Target, an AraC-type transcriptional regulator from Pseudomonadota (possibly a single domain): SNAGSQPKLTEAVSLMEANIEEPLSTDDIAYYVGVSRRQLERLFKQYLGTVPSKYYLELRLNRARQLLQQTSKSIVQIGLACGFSSGPHFSSTYRNHFNITPREERAQRAQPG

Starting antibody Fv (chains numbered sequentially; H: marks heavy, L: marks light, and target residues have no prefix): VH: QVQLVQSGAEVKKPGSSVKVSCKASGGSISDFLVSWVRQAPGQGLEWMGWIDPDDGNTNYAQKFQGRVIITADESSNTAYMELNSLKSEDTAVYYCAKVPLSNEYDDDPGLRQVFTIWGQGTMVTVSS VL: DIVLTQTPLSLPVSLGDQASISCRSSQSLLDILGYNNLHWYLQKPGQSPKLLIYKASNRFSGVPDRFSGSGSGTDFTLKISRVEAEDLGVYFCSQRTLLPPYTFGAGTKLELK

Co-folded model of the target and the binder:
């Protein structure tokens, strides 16, 4: 059942998914979905266990991982496509989250089929 | 490090209510969500609901909506689950469980929304 | 509701055997952050459940390395490389995706032949 359904949370996550290259601020997301920033933060805490900005960063990093595994785009191009303003910042943030660098991630992938 | 200790076994008549307590130690109950899960004798596990003790907000499984009330008291570091209008099929062991939030176990974000620590369980027997 | 189907429901073993338990989900448990939201718990006789494996393949603190989890999407496996007496009990898979209800498999009883 959907007894615990949270349509405003669902809208916020969808908005993040649609805005990977140009990330929205937490205030903008709250505004667009029609809740206060505090209400948005409560929804993320209680249903996702984290804060909106951290969740959004993790979403963008997972998208970057998919691009590293599935494409031949440069590391710089992938960082930009996922909303990172600099290659070094992207690489350090990626490593902090996944415990490997983007270069190492790419080196581990299987040959394209 | 966090431990959850529950109140003792209860025997209840149909139509009555039961209130089970879950006291946290080794950490503040306000730093995590508390879920309640039950297990009928010889059966599997069934999620009942959760509470965020920090603000009192709750979420209940549809099956228990209208019969379950989950509360928390920060001053005693204790969560409670009350189940009303008891029936014989409510005979079960009732567990509380910790659900980590990002400000705890931040070294491993994979532990968010996982039942990491369970209370010892409280047997509730409903018999006429 | 997401249904989790465990097989087998009873698994007789001798100590030292390898054991393998399957959990199949009615829907994909892979989320947009890249986590497979499938977890394994062990309930020893007379005890509460204890977390073994979270997010498909990560061993929880204190869990011996003879336990390993694998799988993605809808099909997941828990393996015990060499069964010890302390491993006997009922194993449950569980899912906790974005929205309730959170569900469990029916359990697999690991017992001596």
């Amino acid at each position: 059942s959907n007894a615990g359904s949270q349509p405003k949370l669902t809208e916020a996550v969808s908005l993040m998914e649609a805005n990977i290259e140009e990330p929205l601020s937490t205030d903008d997301i709250a505004y667009y979905v029609g809740v206060s920033r505090r209400q948005l933060e409560r929804l993320f805490k209680q249903y996702l266990g984290t804060v909106p900005s951290k969740y959004y960063l993790e979403l963008r990093l997972n998208r970057a991982r998919q691009l590293l595994q599935q494409t031949s785009k440069s590391i710089v191009q992938i960082g930009l496509a996922c909303g990172f303003s600099s290659g070094p910042h992207f690489s350090s943030t990626y490593r902090n989250h996944f415990n490997i660098t983007p270069r190492e991630e790419r080196a581990q992938r299987a040959q394209p089929g | 490090q966090v431990q959850l200790v529950q109140s003792g076994a209860e025997v209840k008549k149909p139509g009555s209510s039961v209130k089970v307590s879950c006291k946290a130690s080794g950490g503040s109950i306000s730093d995590f969500l508390v879920s309640w899960v039950r297990q009928a004798p010889g059966q599997g596990l069934e999620w009942m609901g959760w509470i965020d003790p920090d603000d009192g907000n709750t979420n209940y499984a549809q099956k228990f909506q209208g019969r379950v009330i989950i509360t928390a008291d920060e001053s005693s570091n204790t969560a409670y689950m009350e189940l009303n209008s008891l029936k014989s099929e409510d005979t079960a062991v009732y567990y509380c469980a910790k659900v980590p939030l990002s400000n705890e176990y931040d070294d491993d974000p994979g532990l968010r929304q996982v039942f990491t620590i369970w209370g010892q369980g409280t047997m509730v027997t409903v018999s006429s | 509701d997401i249904v989790l189907t465990q097989t087998p429901l009873s698994l007789p073993v001798s100590l030292g055997d390898q054991a393998s338990i399957s959990c199949r989900s009615s829907q994909s448990l892979l989320d947009i952050l890249g986590y497979n939201n499938l977890h394994w718990y062990l309930q020893k006789p007379g005890q509460s459940p204890k977390l073994l494996i979270y997010k498909a393949s990560n061993r929880f603190s204190g869990v011996p390395d003879r336990f390993s989890g694998s799988g993605s999407g809808t099909d997941f496996t828990l393996k015990i490389s060499r069964v010890e007496a302390e491993d006997l009990g009922v194993y449950f898979c569980s899912q906790r995706t974005l929205l309730p209800p959170y569900t469990f498999g029916a359990g697999t009883k690991l017992e001596l032949k």

All structures and binding outcomes here come from computation, and none has been measured.

## Mutant 1

With H:N59L and L:G34I in place, the binder is predicted to fall far below the template, the best design so far. No reliable pose emerges. Leucine cannot make the side-chain hydrogen bond that H:N59 offers Y47, and isoleucine adds bulk where L:G34 only grazes N62. Either could be responsible.

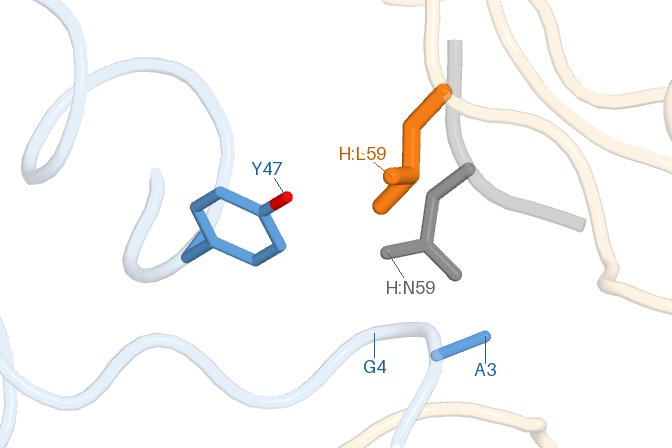
H:N59L near target A3, G4 and Y47, with the old side chain gray, the new one orange and target residues blue. Each close-up shows one of several predicted models, with close polar atoms joined by dashes; the text follows the consensus of the predictions, so the two can differ.

## Mutant 2

In the H:Q113L, L:I32L variant, the predicted interaction is strengthened. H:L113, in CDR-H3, gives up the hydrogen bond to the Y47 backbone but still packs against L48, a suitably hydrophobic partner. L:R96 now bonds to that backbone, perhaps compensating. L:L32 keeps the E17 contact and the backbone hydrogen bond to N62 but loses L59, while H:W50 and H:D52 loosen from Y47 and Q46, respectively. Neither change can be credited alone, and both enter the template.

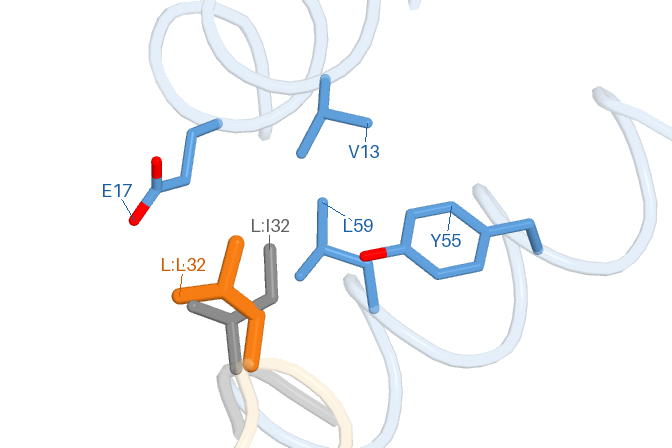
L:I32L with target V13, E17, Y55 and L59.

## Mutant 3

The pairing of L:G34S with L:Y35P is a large predicted regression and yields no dependable pose. The original residues only brush N62 and H97, respectively. Removing a glycine and adding a proline both restrict the backbone, which may distort CDR-L1.

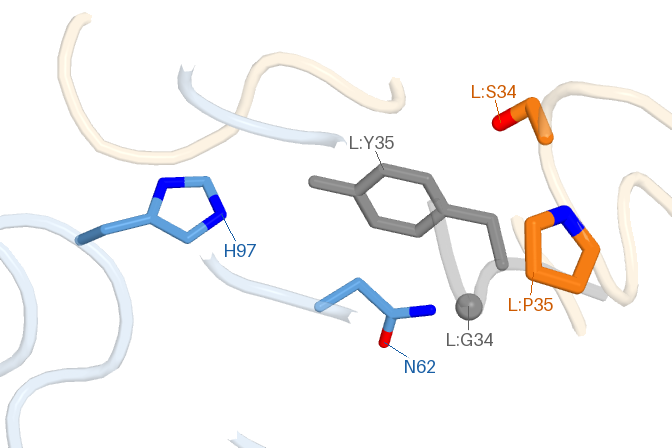
L:G34S and L:Y35P near target N62 and H97, overlaid on the template's pose.

## Mutant 4

The H:D106G, L:L33F variant is expected to bind far worse, and its placement is uncertain. H:D106 has only marginal contact with K54, whereas L:L33 nestles against the helical residues Y55, E58 and L59. A rigid ring may fit there poorly, although the added flexibility of glycine in CDR-H3 could also matter.

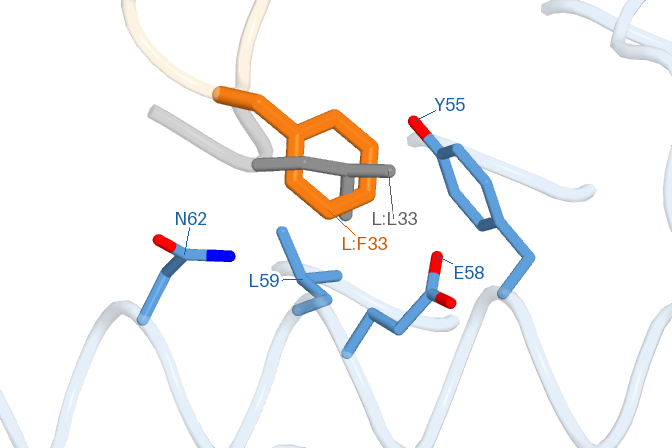
L:L33F with target Y55, E58, L59 and N62.

## Mutant 5

With H:D55R and L:L33N in place, the binder greatly underperforms the template in prediction, with no trustworthy pose. H:D55 forms a salt bridge with R42, which arginine would be expected to repel. Asparagine is close to leucine in size but polar, and probably ill suited to packing against Y55 and L59.

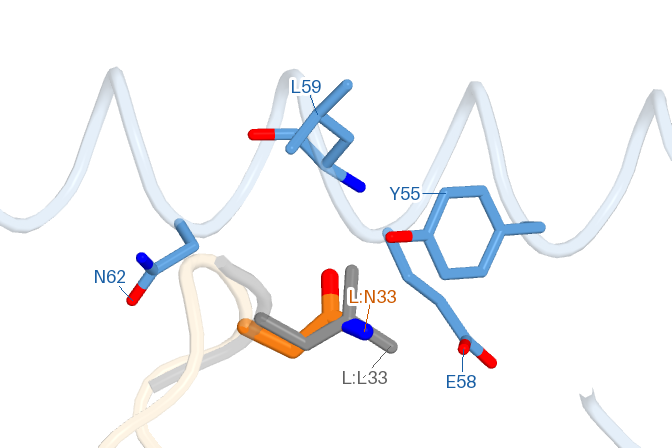
L:L33N near target Y55, E58, L59 and N62, overlaid on the template's pose.

## Mutant 6

In the H:L101G, H:E104G variant, the modelled interaction is weakened. H:L101 rests against K45 and G49, whereas glycine retains only a trace of the G49 contact. Position H:104 loses its faint contact with K54. L:L99 picks up A3, which apparently does not offset the reduced packing and a possibly looser CDR-H3.

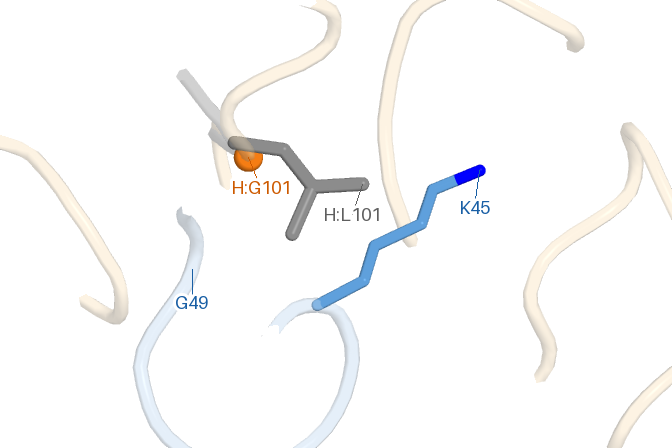
H:L101G with target K45 and G49.

## Mutant 7

Combining H:E104D with L:L33Y is predicted to be a major step back, and no convincing pose is found. The heavy-chain change keeps its charge at a position that scarcely reaches K54. Suspicion therefore falls more on tyrosine, which, like phenylalanine, may be too bulky for leucine's place against Y55, E58 and L59.

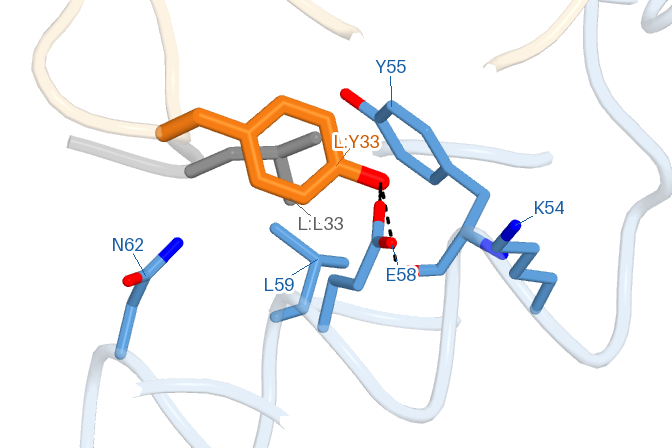
L:L33Y with target K54, Y55, E58, L59 and N62.

## Mutant 8

The H:N103H, L:L98F variant is expected to bind better. In CDR-L3, L:F98 keeps leucine's contact with L48 and also reaches L9, plausibly covering more of a hydrophobic patch. H:H103 loses the backbone hydrogen bond to K54. Elsewhere, H:R112 gains packing on L48 and G49, and L:R96 releases the Y47 backbone. The ring is the likelier benefit, though it is not tested alone. Both changes are carried forward.

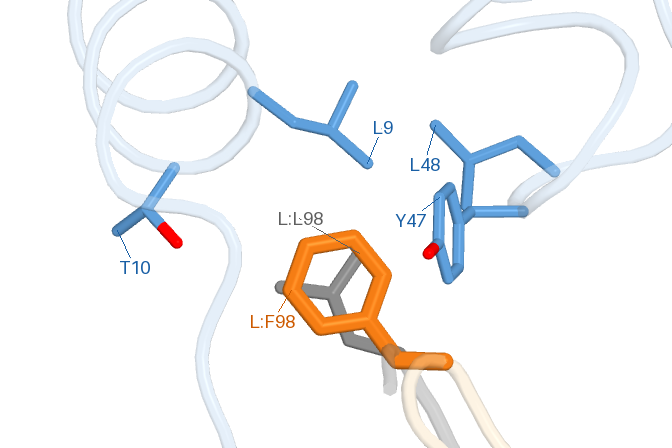
L:L98F with target L9, T10, Y47 and L48.

## Mutant 9

With H:N57D and H:L101G in place, the binder is predicted to trail the template by a wide margin. H:D57 turns a glancing contact into a salt bridge with R42, but H:D55 shifts from R42 to K45, and H:D54 loses its bridge to K45. H:G101 makes no stable contact, and the backbone hydrogen bond between H:S102 and G49 disappears. New contacts from H:Y105 to T50 and L:R96 to Y47 seem insufficient to compensate.

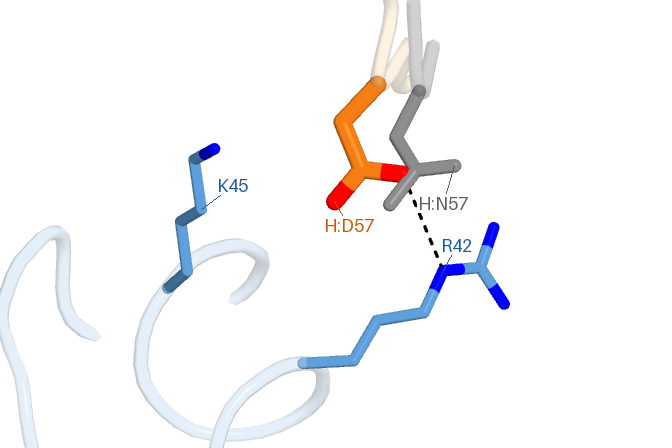
H:N57D with target R42 and K45, the template overlaid on the new pose.

## Mutant 10

In the H:N57Y, L:G34A variant, the computed interaction is weakened. Tyrosine packs against R42, which asparagine only skims, and alanine remains at the fringe of N62. However, L:L32 loses its backbone hydrogen bond to N62, and H:R112 loses its packing on L48 and G49. Even a methyl group at L:34 may disturb the loop.

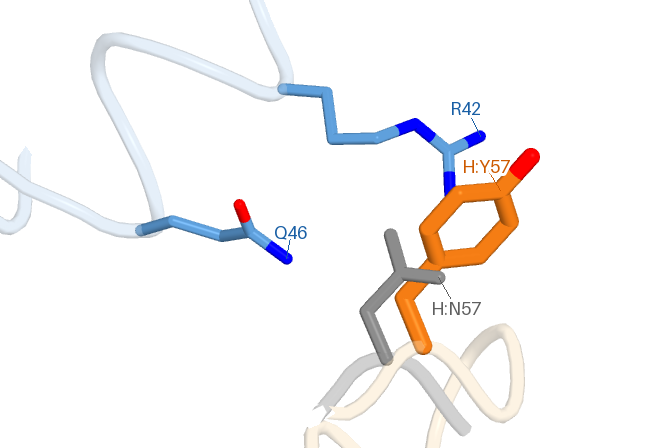
H:N57Y with target R42 and Q46.

## Mutant 11

Introducing H:V99I and H:S102D is a predicted improvement. H:D102 preserves the backbone-to-backbone hydrogen bond with G49, packs against T50 and K54, and forms a salt bridge with K54. This charge pairing probably helps, although H:I99, which like valine has no lasting target contact, could contribute indirectly. H:L33 and H:D52 regain Q46, while H:R112 loses L48. Both changes join the template.

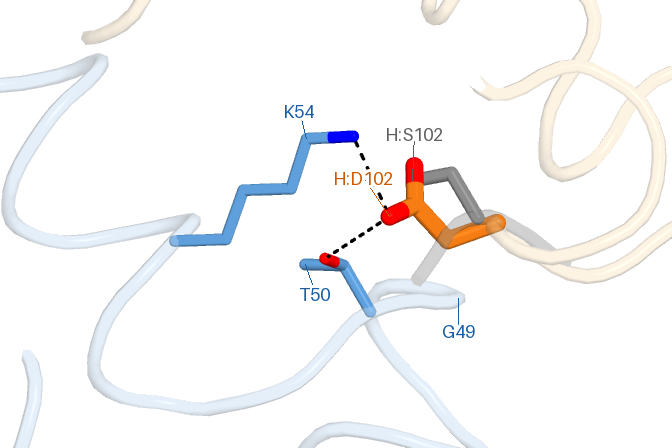
H:S102D with target G49, T50 and K54.

## Mutant 12

The H:D102E, H:L113P variant is expected to bind much worse and has no well-defined pose. Glutamate retains the charge but may be too long to reproduce aspartate's fit at K54. Proline replaces a leucine lying against Y47, L48 and G49 and could kink CDR-H3. Their effects cannot be separated.

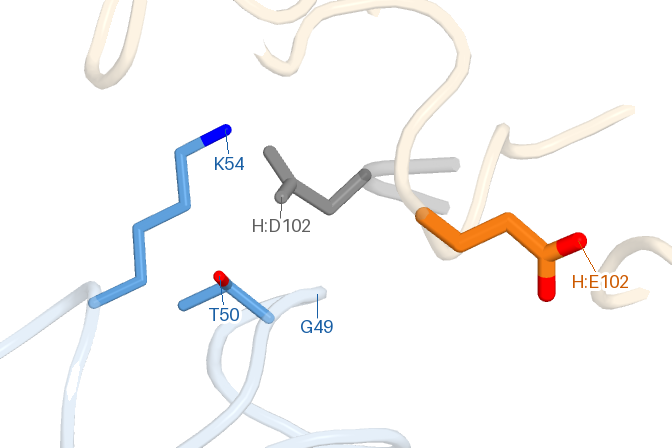
H:D102E near target G49, T50 and K54, overlaid on the template's pose.

## Mutant 13

With H:D52E and H:R112K in place, the binder is predicted to perform far below the template. The salt bridges to K45 and E58, respectively, survive. Yet H:E52 packs on K45 instead of Q46 and loses the Q46 hydrogen bond, while H:K112 no longer packs on G49 and T50. H:L33 and H:D55 also let go of Q46, and L:L99 trades G4 for N2. Shape appears to matter here as well as charge.

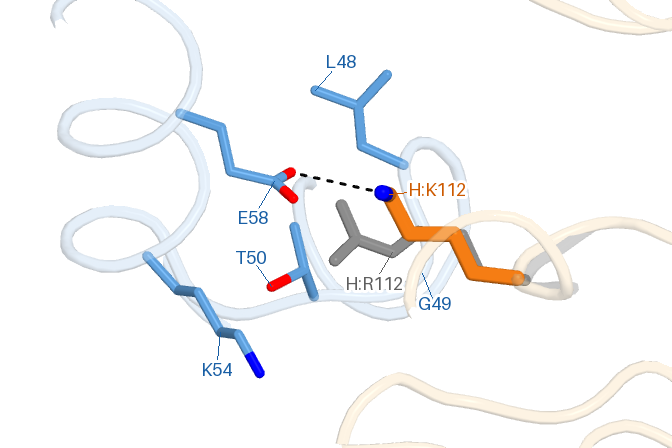
H:R112K with target L48, G49, T50, K54 and E58.

## Mutant 14

In the H:N59T, L:R96M variant, the modelled interaction is greatly weakened, leaving no credible pose. In the template, H:N59 packs on A3 and hydrogen-bonds to Y47, and L:R96 again bonds to the Y47 backbone. Threonine may be too short and methionine's side chain cannot donate a hydrogen bond, so both links to Y47 are at risk.

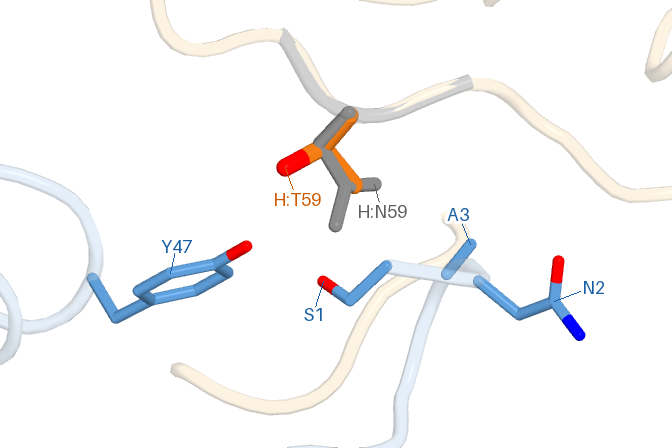
H:N59T near target S1, N2, A3 and Y47, overlaid on the template's pose.

## Mutant 15

Together, H:D106Y and L:Y35R give a steep predicted decline. L:R35 swaps a slight contact with H97 for a salt bridge with E58. H:Y106 loses aspartate's tenuous contact with K54, and H:L113 loses G49. These modest losses do not explain so large a drop.

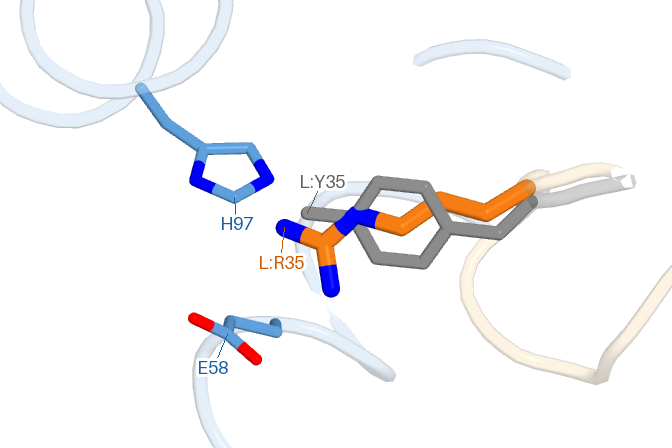
L:Y35R with target E58 and H97.

## Mutant 16

The H:N57Y, L:R96F variant is expected to bind far worse. H:N57 hydrogen-bonds to Q46 in this template, but tyrosine only packs there. L:F96 loses the bond to the Y47 backbone and hardly meets that residue. H:L33 also loses Q46, and L:L99 loses G4. The rings apparently cannot replace these polar links.

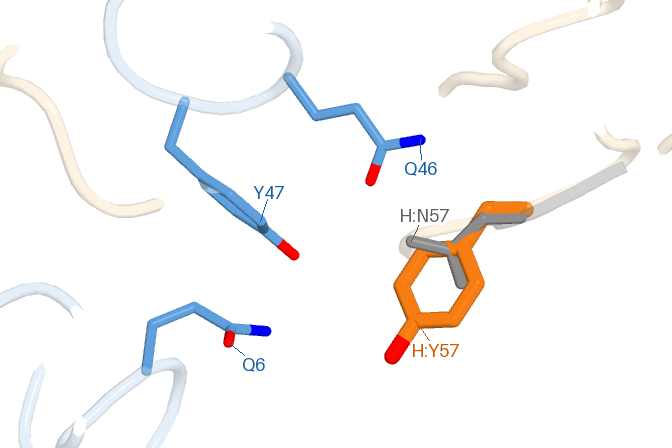
H:N57Y with target Q6, Q46 and Y47.

## Final design and target preferences

The best design is mutant 11, which carries H:V99I, H:S102D, H:N103H, H:Q113L, L:I32L and L:L98F. It is predicted to bind far better than the starting design, with a confidently modelled interface.

Final sequence: VH: QVQLVQSGAEVKKPGSSVKVSCKASGGSISDFLVSWVRQAPGQGLEWMGWIDPDDGNTNYAQKFQGRVIITADESSNTAYMELNSLKSEDTAVYYCAKIPLDHEYDDDPGLRLVFTIWGQGTMVTVSS VL: DIVLTQTPLSLPVSLGDQASISCRSSQSLLDLLGYNNLHWYLQKPGQSPKLLIYKASNRFSGVPDRFSGSGSGTDFTLKISRVEAEDLGVYFCSQRTFLPPYTFGAGTKLELK

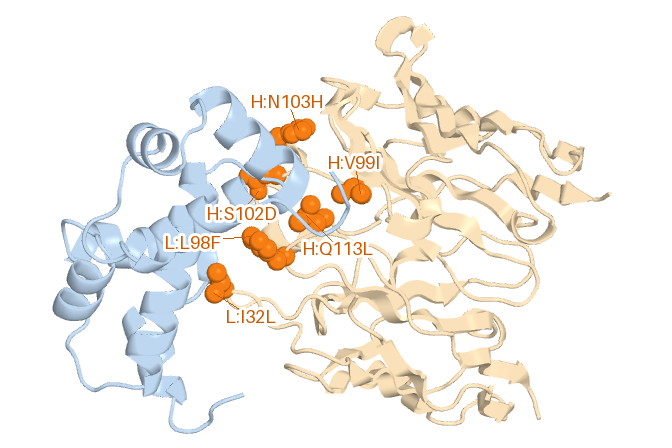
The final complex, with the target pale blue, the binder pale orange and side chains that differ from the start as orange spheres.

The predictions favor a binder centered on the target segment from K45 to T50. Around it, aspartates suit the basic residues: H:D52 and H:D54 at K45, H:D55 at R42, and H:D102 at K54, with its backbone bonded to G49. Arginine at H:112 pairs with E58 while packing on G49 and T50. Q46 and Y47 take hydrogen bonds from H:D52, H:D55, H:N57, H:N59 and L:R96, alongside packing from H:L33 and H:W50.

Hydrophobic side chains are favored elsewhere: phenylalanine at L:98 against L9, V13 and L48, and leucine at H:101 against K45 and G49, at H:113 against Y47 to G49, and at L:33 against Y55, E58 and L59. L:L99 covers G4 to Q6, and L:L32 meets E17 and N62.

The predictions disfavor aromatic or polar replacements for L:L33, side chains at L:G34, glycine at H:101, prolines at L:35 and H:113, and replacement of the polar partners of Q46 and Y47. Conserving a charge or adding a salt bridge is not enough in itself. Because every mutant pairs two changes, these preferences for single positions remain inferences.